# Designing a minibinder for a YqgE/AlgH family protein

The target is a YqgE/AlgH family protein from Reichenbachiella sp.

Target sequence: MDYFHSKQKFNPQRGDVLISEPYLPDPNFERTVVLICEHDENGTFGYVLNKPTTALFDEVIDQVNDFGEKLFIGGPVQQDTLHFIHRAPDLMPEGKDVGGGIYWGGDYDKLLSYIDLKQLNPRDFRFFLGYSGWAAGQLEEELEAKSWIVCKGISAQRVFDIEESMLWKEVLESLGGKFKMFANYPADPNMN

Starting binder: MRSTMEEFLLYILAYKILKEQGGKPSMILEVARFVGELFKEYPDITPEELAEKLIEYLKEKKQ

Backbone model:
């Protein structure tokens, strides 16, 4: 297990993803993928990409009708706030560049207008309640504790076109080598 | 300090409880606020304690 990290630099950057390790004996872990949207000396900010809530957008956001897109749990911070990522910079130029064709945020009033007027492609967006935040040094501590595997750079195609239930496996496989083998292990007893 | 992942998993638990208790999807923001207040009041709250407090809260809302 330590070979996952023995040759990897712990240098997460904007556009990277954090994935939970397979087979860690930590009952709090599920197969989780976090997109890093910002990383600097003050800390790290991102969204969990692959954990939907039990609610749809139009069941929670009163200003719109007939918009049955999934709401995801982006992280534990400010769970009563709406966030989004997208690959629609022409439609939402106010978004902040993550890399790989991915942007976070934009103009919320414009977003609601585009939904109401049916002027956006929902497949180009993902919506979150809350976000994931790490104070200065906190993510580095979690990486030293081997809570995460860092995958450098993720494409918009992988984020938006892969079913969220498969995303952890797809990202882990993209690292190649032994990661590909671990991505295909079943939930059943270990076979090495 | 509770890790980001530990807090995240407690929110997942809370939303599953809301569904299991027959709560409306629109209550998800209210549940999120309630859980956030529990974290402030009980920094070491366990999943079991969170579940108990949330279920009690939801029963009061049904009454």
């Amino acid at each position: 297990m330590d070979y996952f990290h023995s040759k990897q630099k712990f240098n997460p950057q904007r556009g990277d993803v954090l994935i939970s390790e397979p087979y860690l004996p930590d009952p709090n872990f599920e197969r989780t993928v976090v997109l890093i949207c910002e990383h600097d000396e003050n800390g790290t900010f991102g969204y969990v990409l692959n954990k939907p809530t039990t609610a749809l957008f139009d069941e929670v956001i009163d200003q719109v009708n007939d918009f049955g897109e999934k709401l995801f749990i982006g992280g534990p911070v400010q769970q009563d706030t709406l966030h989004f990522i997208h690959r629609a910079p022409d439609l939402m130029p106010e978004g902040k560049d993550v890399g790989g064709g991915i942007y976070w945020g934009g103009d919320y009033d414009k977003l609601l207008s585009y939904i109401d007027l049916k002027q956006l492609n929902p497949r180009d967006f993902r919506f979150f309640l809350g976000y994931s935040g790490w104070a200065a040094g906190q993510l580095e501590e979690e990486l030293e504790a081997k809570s995460w595997i860092v995958c450098k750079g993720i494409s918009a195609q992988r984020v938006f076109d892969i079913e969220e239930s498969m995303l952890w496996k797809e990202v882990l496989e993209s690292l190649g080598g032994k990661f590909k083998m671990f991505a295909n292990y079943p939930a059943d007893p270990n076979m090495n | 300090m509770r890790s980001t992942m530990e807090e995240f998993l407690l929110y997942i638990l809370a939303y599953k409880i809301l569904k299991e208790q027959g709560g409306k999807p629109s209550m998800i923001l209210e549940v999120a606020r309630f859980v956030g207040e529990l974290f402030k009041e009980y920094p070491d709250i366990t999943p079991e304690e969170l579940a108990e407090k949330l279920i009690e809260y939801l029963k009061e809302k049904k009454q």

Every complex described here is a computer model, and every binding outcome is a prediction rather than a measurement.

## G36->M

Q: The starting binder cannot be placed on the target with confidence. What does G36->M, in its second helix, do?

A: Predicted affinity rises, and this mutant becomes the best design so far. M36 rests against target D80. Methionine probably helps by supplying a side chain where glycine has none, and it also favors a helix more.

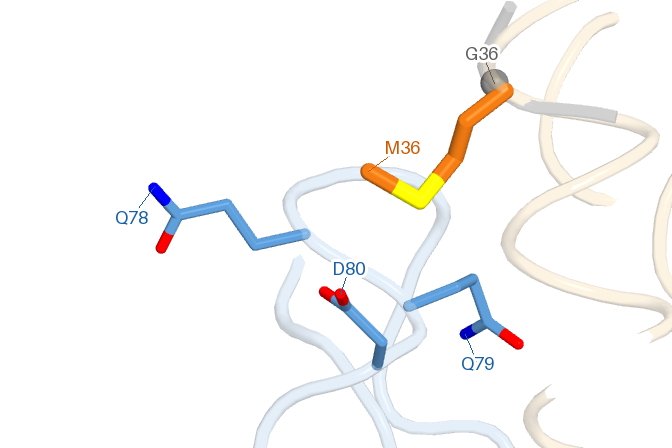
Binder G36->M near target Q78, Q79 and D80, with old side chains gray, new ones orange and target residues blue. Throughout, dashed lines are the polar contacts of just the one model drawn; the text follows the consensus of the predictions, so the two can differ.

## L9->N

Q: L9, in the binder's first helix, lies against target F29. How does L9->N fare?

A: It is predicted to be advantageous and is carried forward. N9 touches target N28 as well as F29, so a polar amide may suit this partly polar loop better than leucine.

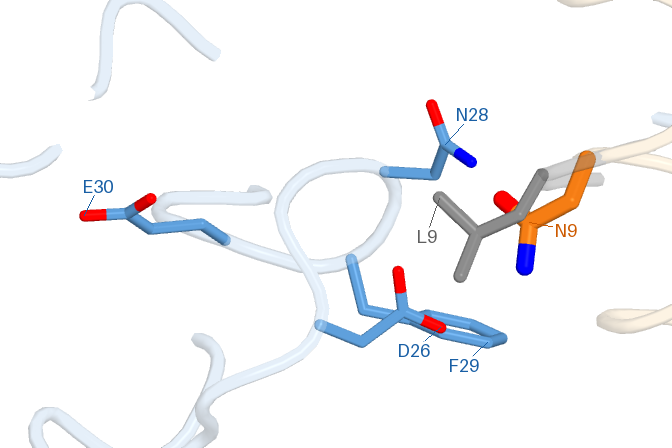
Binder L9->N near target D26, N28, F29 and E30.

## M5->R

Q: The first helix's M5 contacts target F29 and W148. What follows from M5->R?

A: Predicted affinity holds about steady, and M5 stays. The pose shifts, with R5 meeting target L24 and F29. Arginine's long hydrocarbon stem may stand in for methionine.

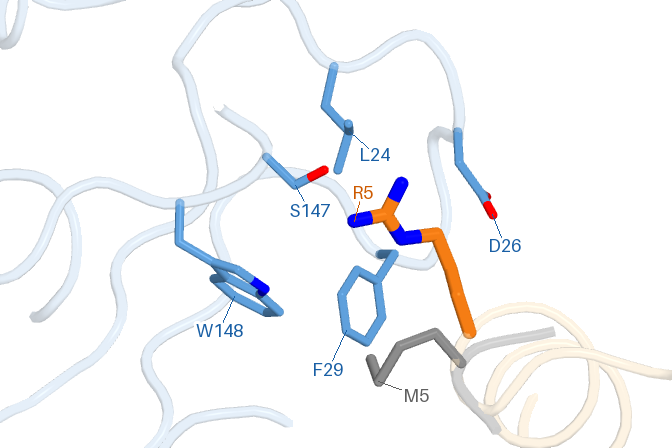
Binder M5->R near target L24, D26, F29, S147 and W148.

## M36->I

Q: Binder M36 leans on target D80. What about M36->I?

A: The result is a predicted loss, so methionine remains. I36 still touches D80, leaving the contacts uninformative. A shorter, branched side chain may adapt less readily here.

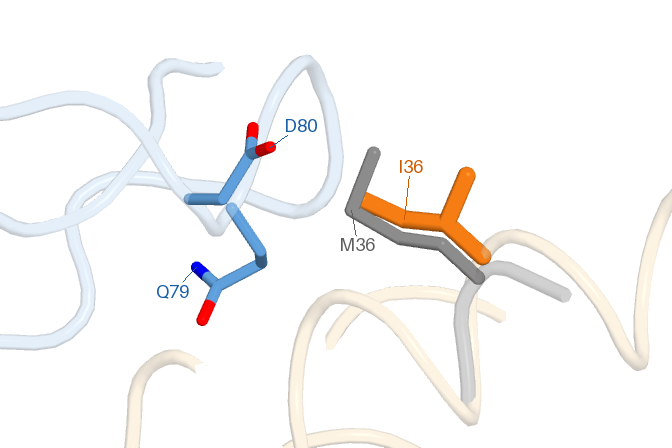
Binder M36->I near target Q79 and D80.

## A32->I

Q: A32, in the second helix, sits against target Q79. What does A32->I do?

A: It is predicted to be severely damaging and is dropped. The model no longer settles on a reliable complex, perhaps because isoleucine is too bulky for this close approach.

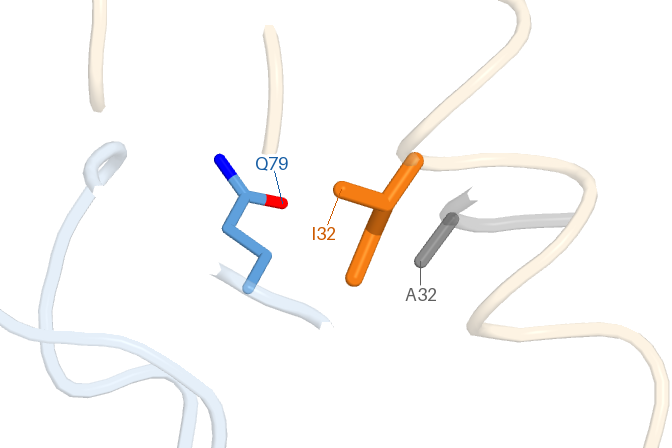
Binder A32->I near target Q79.

## E7->W

Q: The first helix's E7 touches target P76. How does E7->W compare?

A: This substitution is expected to help and joins the best design so far. W7 also lies on P76, and aromatic rings often pair well with proline. The pose shifts too: binder T4 gains a hydrogen bond to target E142, binder I28 reaches target L129, and binder M36 reaches target Q78. The benefit may therefore be spread across the interface.

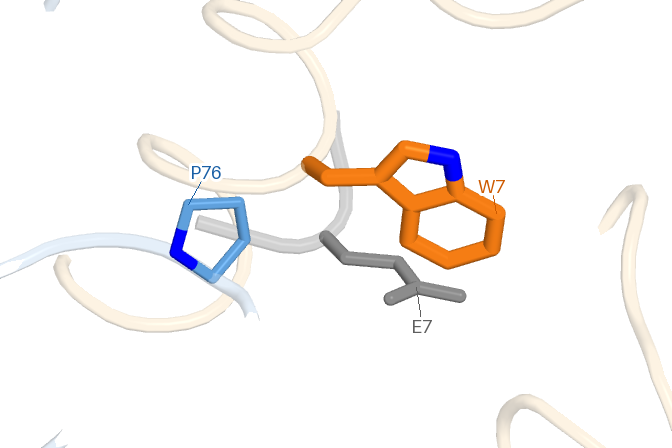
Binder E7->W near target P76.

## T4->S

Q: T4, in the first helix, contacts target P76 and W134 and hydrogen-bonds to W134, Q138 and E142. What happens with T4->S?

A: Predicted affinity falls, and T4 is retained. S4 touches only W134 and loses the hydrogen bonds despite having a hydroxyl. Threonine's methyl group probably adds packing and helps orient that hydroxyl.

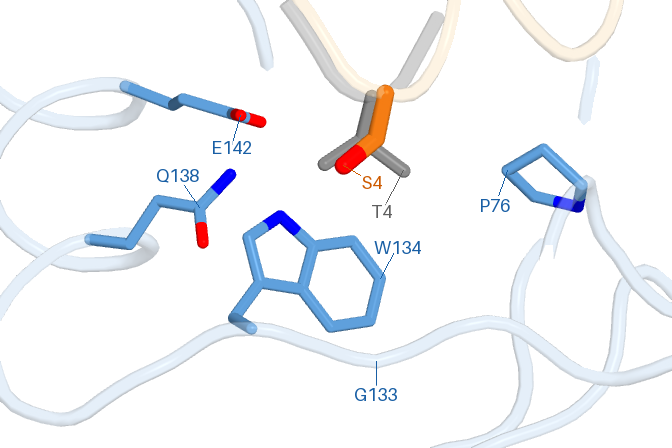
Binder T4->S near target P76, G133, W134, Q138 and E142.

## M36->R

Q: Binder M36 now spans target Q78, Q79 and D80. What comes of M36->R?

A: A large predicted loss rules it out. R36 forms a salt bridge with D80 but gives up methionine's packing. Elsewhere, binder N9 leaves target F29 for N28, hydrogen-bonding to its backbone. The charge pair apparently cannot replace a flexible nonpolar side chain lying along this loop.

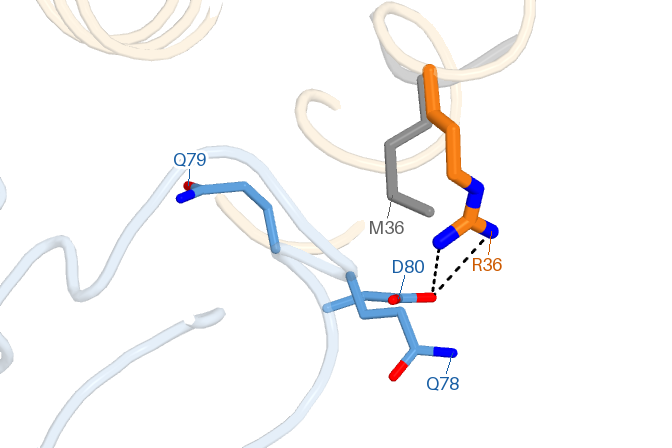
Binder M36->R near target Q78, Q79 and D80.

## S26->K

Q: S26, in the second helix, only grazes target E59. How does S26->K do?

A: It is expected to hurt, so serine stays. K26 is just as marginal a neighbor to E59 and forms no salt bridge. The contacts do not explain the decline.

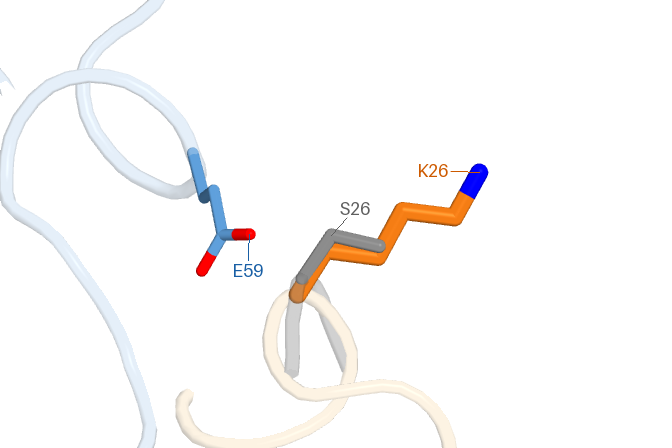
Binder S26->K near target E59.

## F8->L

Q: The first helix's F8 contacts target V48, K51, I73, G75 and P76. What does F8->L bring?

A: It brings a predicted gain, making this mutant the best design so far. L8 keeps only V48 and I73, and binder T4 loses its hydrogen bond to target Q138. However, binder M5, I12 and Y15 gain contacts with target S20, K51 and T53, respectively. The smaller hydrophobic side chain may let the whole helix seat better.

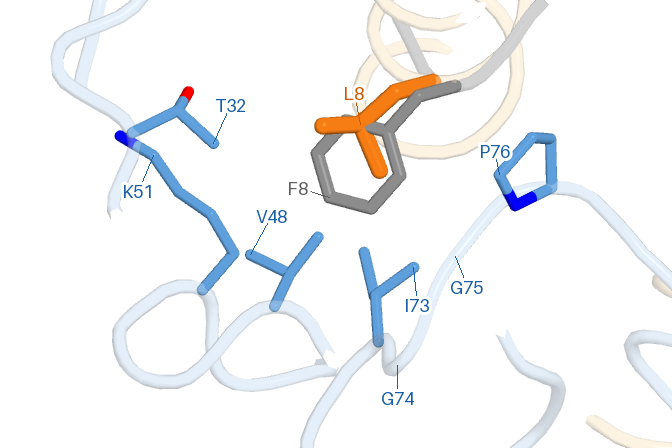
Binder F8->L near target T32, V48, K51, I73, G74, G75 and P76.

## K19->A

Q: K19, in the first helix, rests on target T54. What is the effect of K19->A?

A: It is predicted to be tolerated without benefit, and K19 remains. A19 hardly reaches T54, and binder I28 loses touch with target V60. These contacts seem to contribute little.

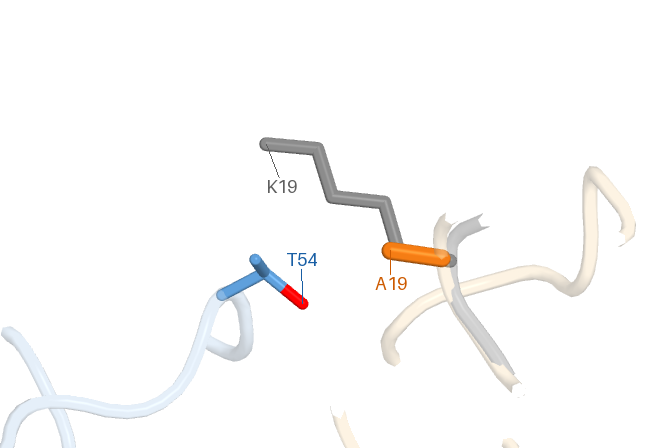
Binder K19->A near target T54.

## I12->A

Q: The first helix's I12 lies against target K51 and I73. How does I12->A turn out?

A: Predicted affinity falls, so the substitution is discarded. A12 only brushes I73, while binder L8 trades I73 for target G75 and P76. Isoleucine's bulk probably fills space that alanine leaves open.

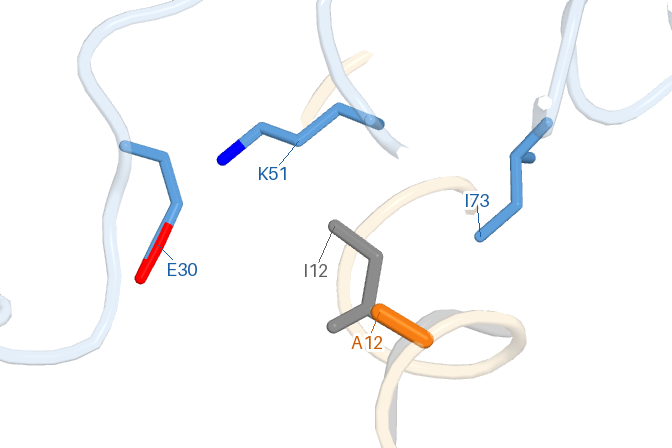
Binder I12->A near target E30, K51 and I73.

## M5->Y

Q: Binder M5 now touches target S20, T32 and W148. What does M5->Y do?

A: Predicted affinity is essentially unchanged, and methionine is kept. Y5 contacts target S20, F29 and W148 and hydrogen-bonds to the E30 backbone. Binder S3 gains contact with target E142, binder T4 swaps a hydrogen bond from target E142 to Q138, and binder L8 moves from target I73 to G75. These gains and losses may cancel out.

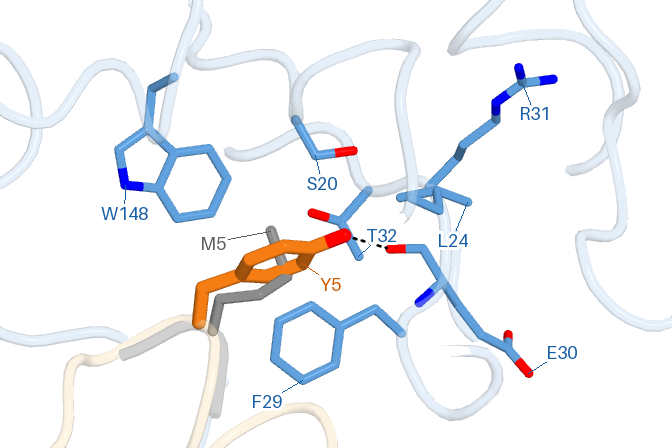
Binder M5->Y near target S20, L24, F29, E30, R31, T32 and W148.

## T4->A

Q: Binder T4 touches target P76 and W134 and hydrogen-bonds to W134 and E142. What about T4->A?

A: It is predicted to be damaging and is not adopted. A4 keeps the W134 contact and a backbone hydrogen bond to E142, but loses P76 and the side-chain hydrogen bonds. Together with the serine mutant, this suggests that threonine's methyl and hydroxyl work as a pair.

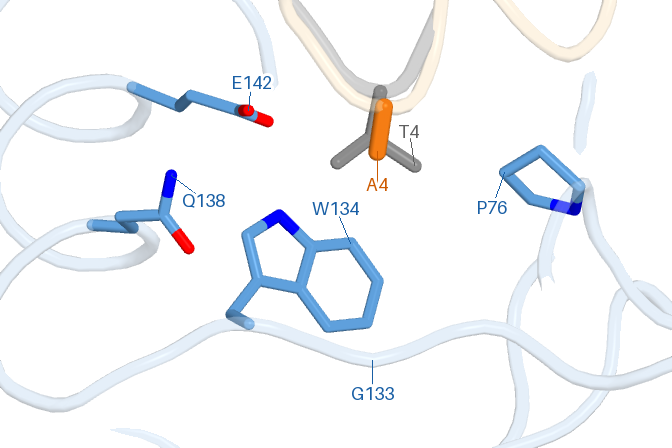
Binder T4->A near target P76, G133, W134, Q138 and E142.

## Y11->K

Q: Y11, in the first helix, lies on target P76 and Q79. How does Y11->K fare?

A: Predicted affinity falls sharply, and tyrosine stays. The mutant has no dependable placement on the target. A flexible, charged lysine probably cannot replace the ring's flat surface against this loop.

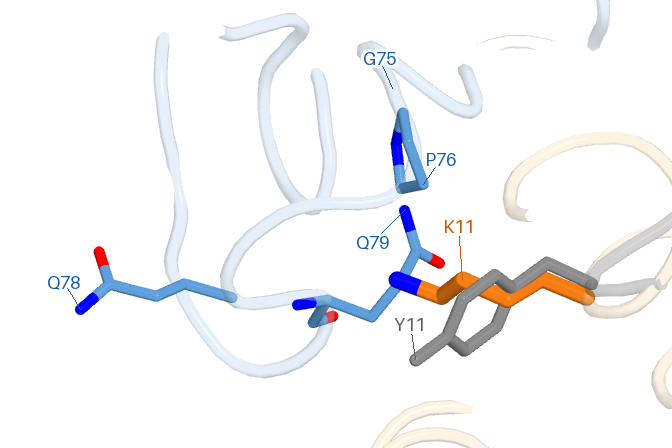
Binder Y11->K, overlaid on the earlier design's pose, near target G75, P76, Q78 and Q79.

## R33->N

Q: The second helix's R33 contacts target D80 and forms a salt bridge with it. What follows from R33->N?

A: The predicted loss is large, so R33 is retained. N33 scarcely meets D80, most likely because it lacks both arginine's reach and its positive charge.

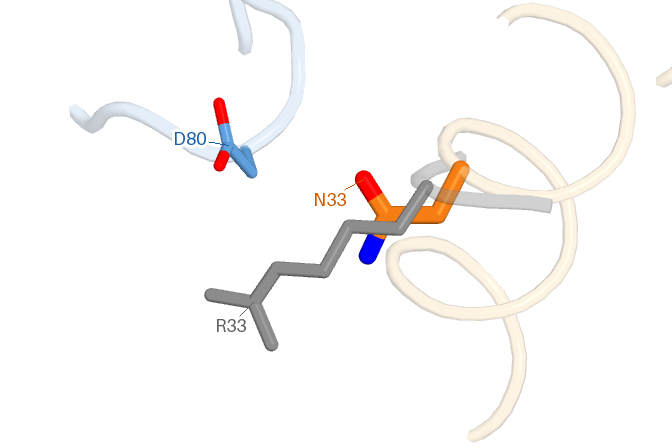
Binder R33->N near target D80.

## S3->H

Q: S3, in the loop before the first helix, makes only glancing contact with target E142. What does S3->H do?

A: It is predicted to be neutral, and S3 stays. H3 touches target E142, S147 and W148 and hydrogen-bonds to S147, which binder M5 now also reaches. Extra contacts at this end of the chain seem to add little.

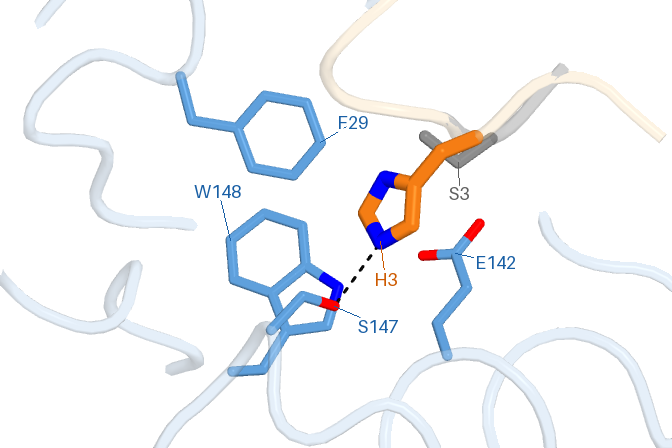
Binder S3->H near target F29, E142, S147 and W148.

## The overall best design

The best design combines G36->M, L9->N, E7->W and F8->L. It is predicted to bind far better than the starting binder, with a confidently modeled interface.

Final binder: MRSTMEWLNLYILAYKILKEQGGKPSMILEVARFVMELFKEYPDITPEELAEKLIEYLKEKKQ

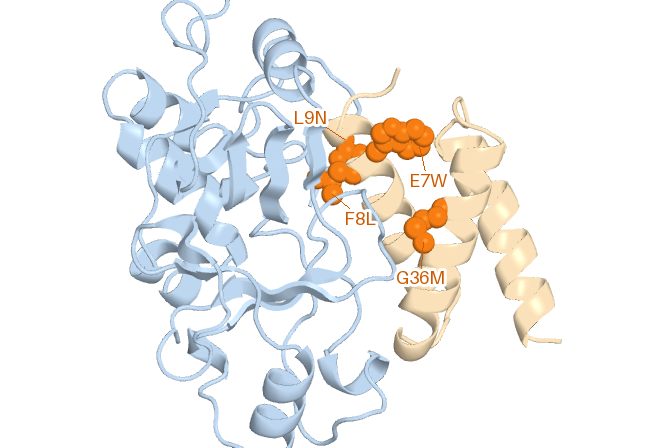
The final complex, with the target pale blue, the binder pale orange and side chains that differ from the start as orange spheres.

## What this target wants from a binder

Along the binder's first helix, the predictions favor threonine at position 4 for target W134 and E142, and aromatic rings at 7 and 11 against target P76. They prefer leucine to phenylalanine at 8 and isoleucine to alanine at 12, both beside target I73. Asparagine is preferred to leucine at 9, although it makes no clear contact in the final model.

On the second helix, they favor small alanine at 32, positive arginine at 33 and flexible methionine at 36, all facing the target's Q78 to D80 loop. Binder Y15, P25, I28 and L29 also contribute contacts but were never varied. Positions 3, 5 and 19 accept the alternatives tried with little predicted change.

The predictions argue against trimming binder T4 or I12, enlarging A32, losing the Y11 ring or the R33 salt bridge, and placing isoleucine at 36. They also disfavor lysine at 26 and arginine at 36, even though each sits near an acidic target residue.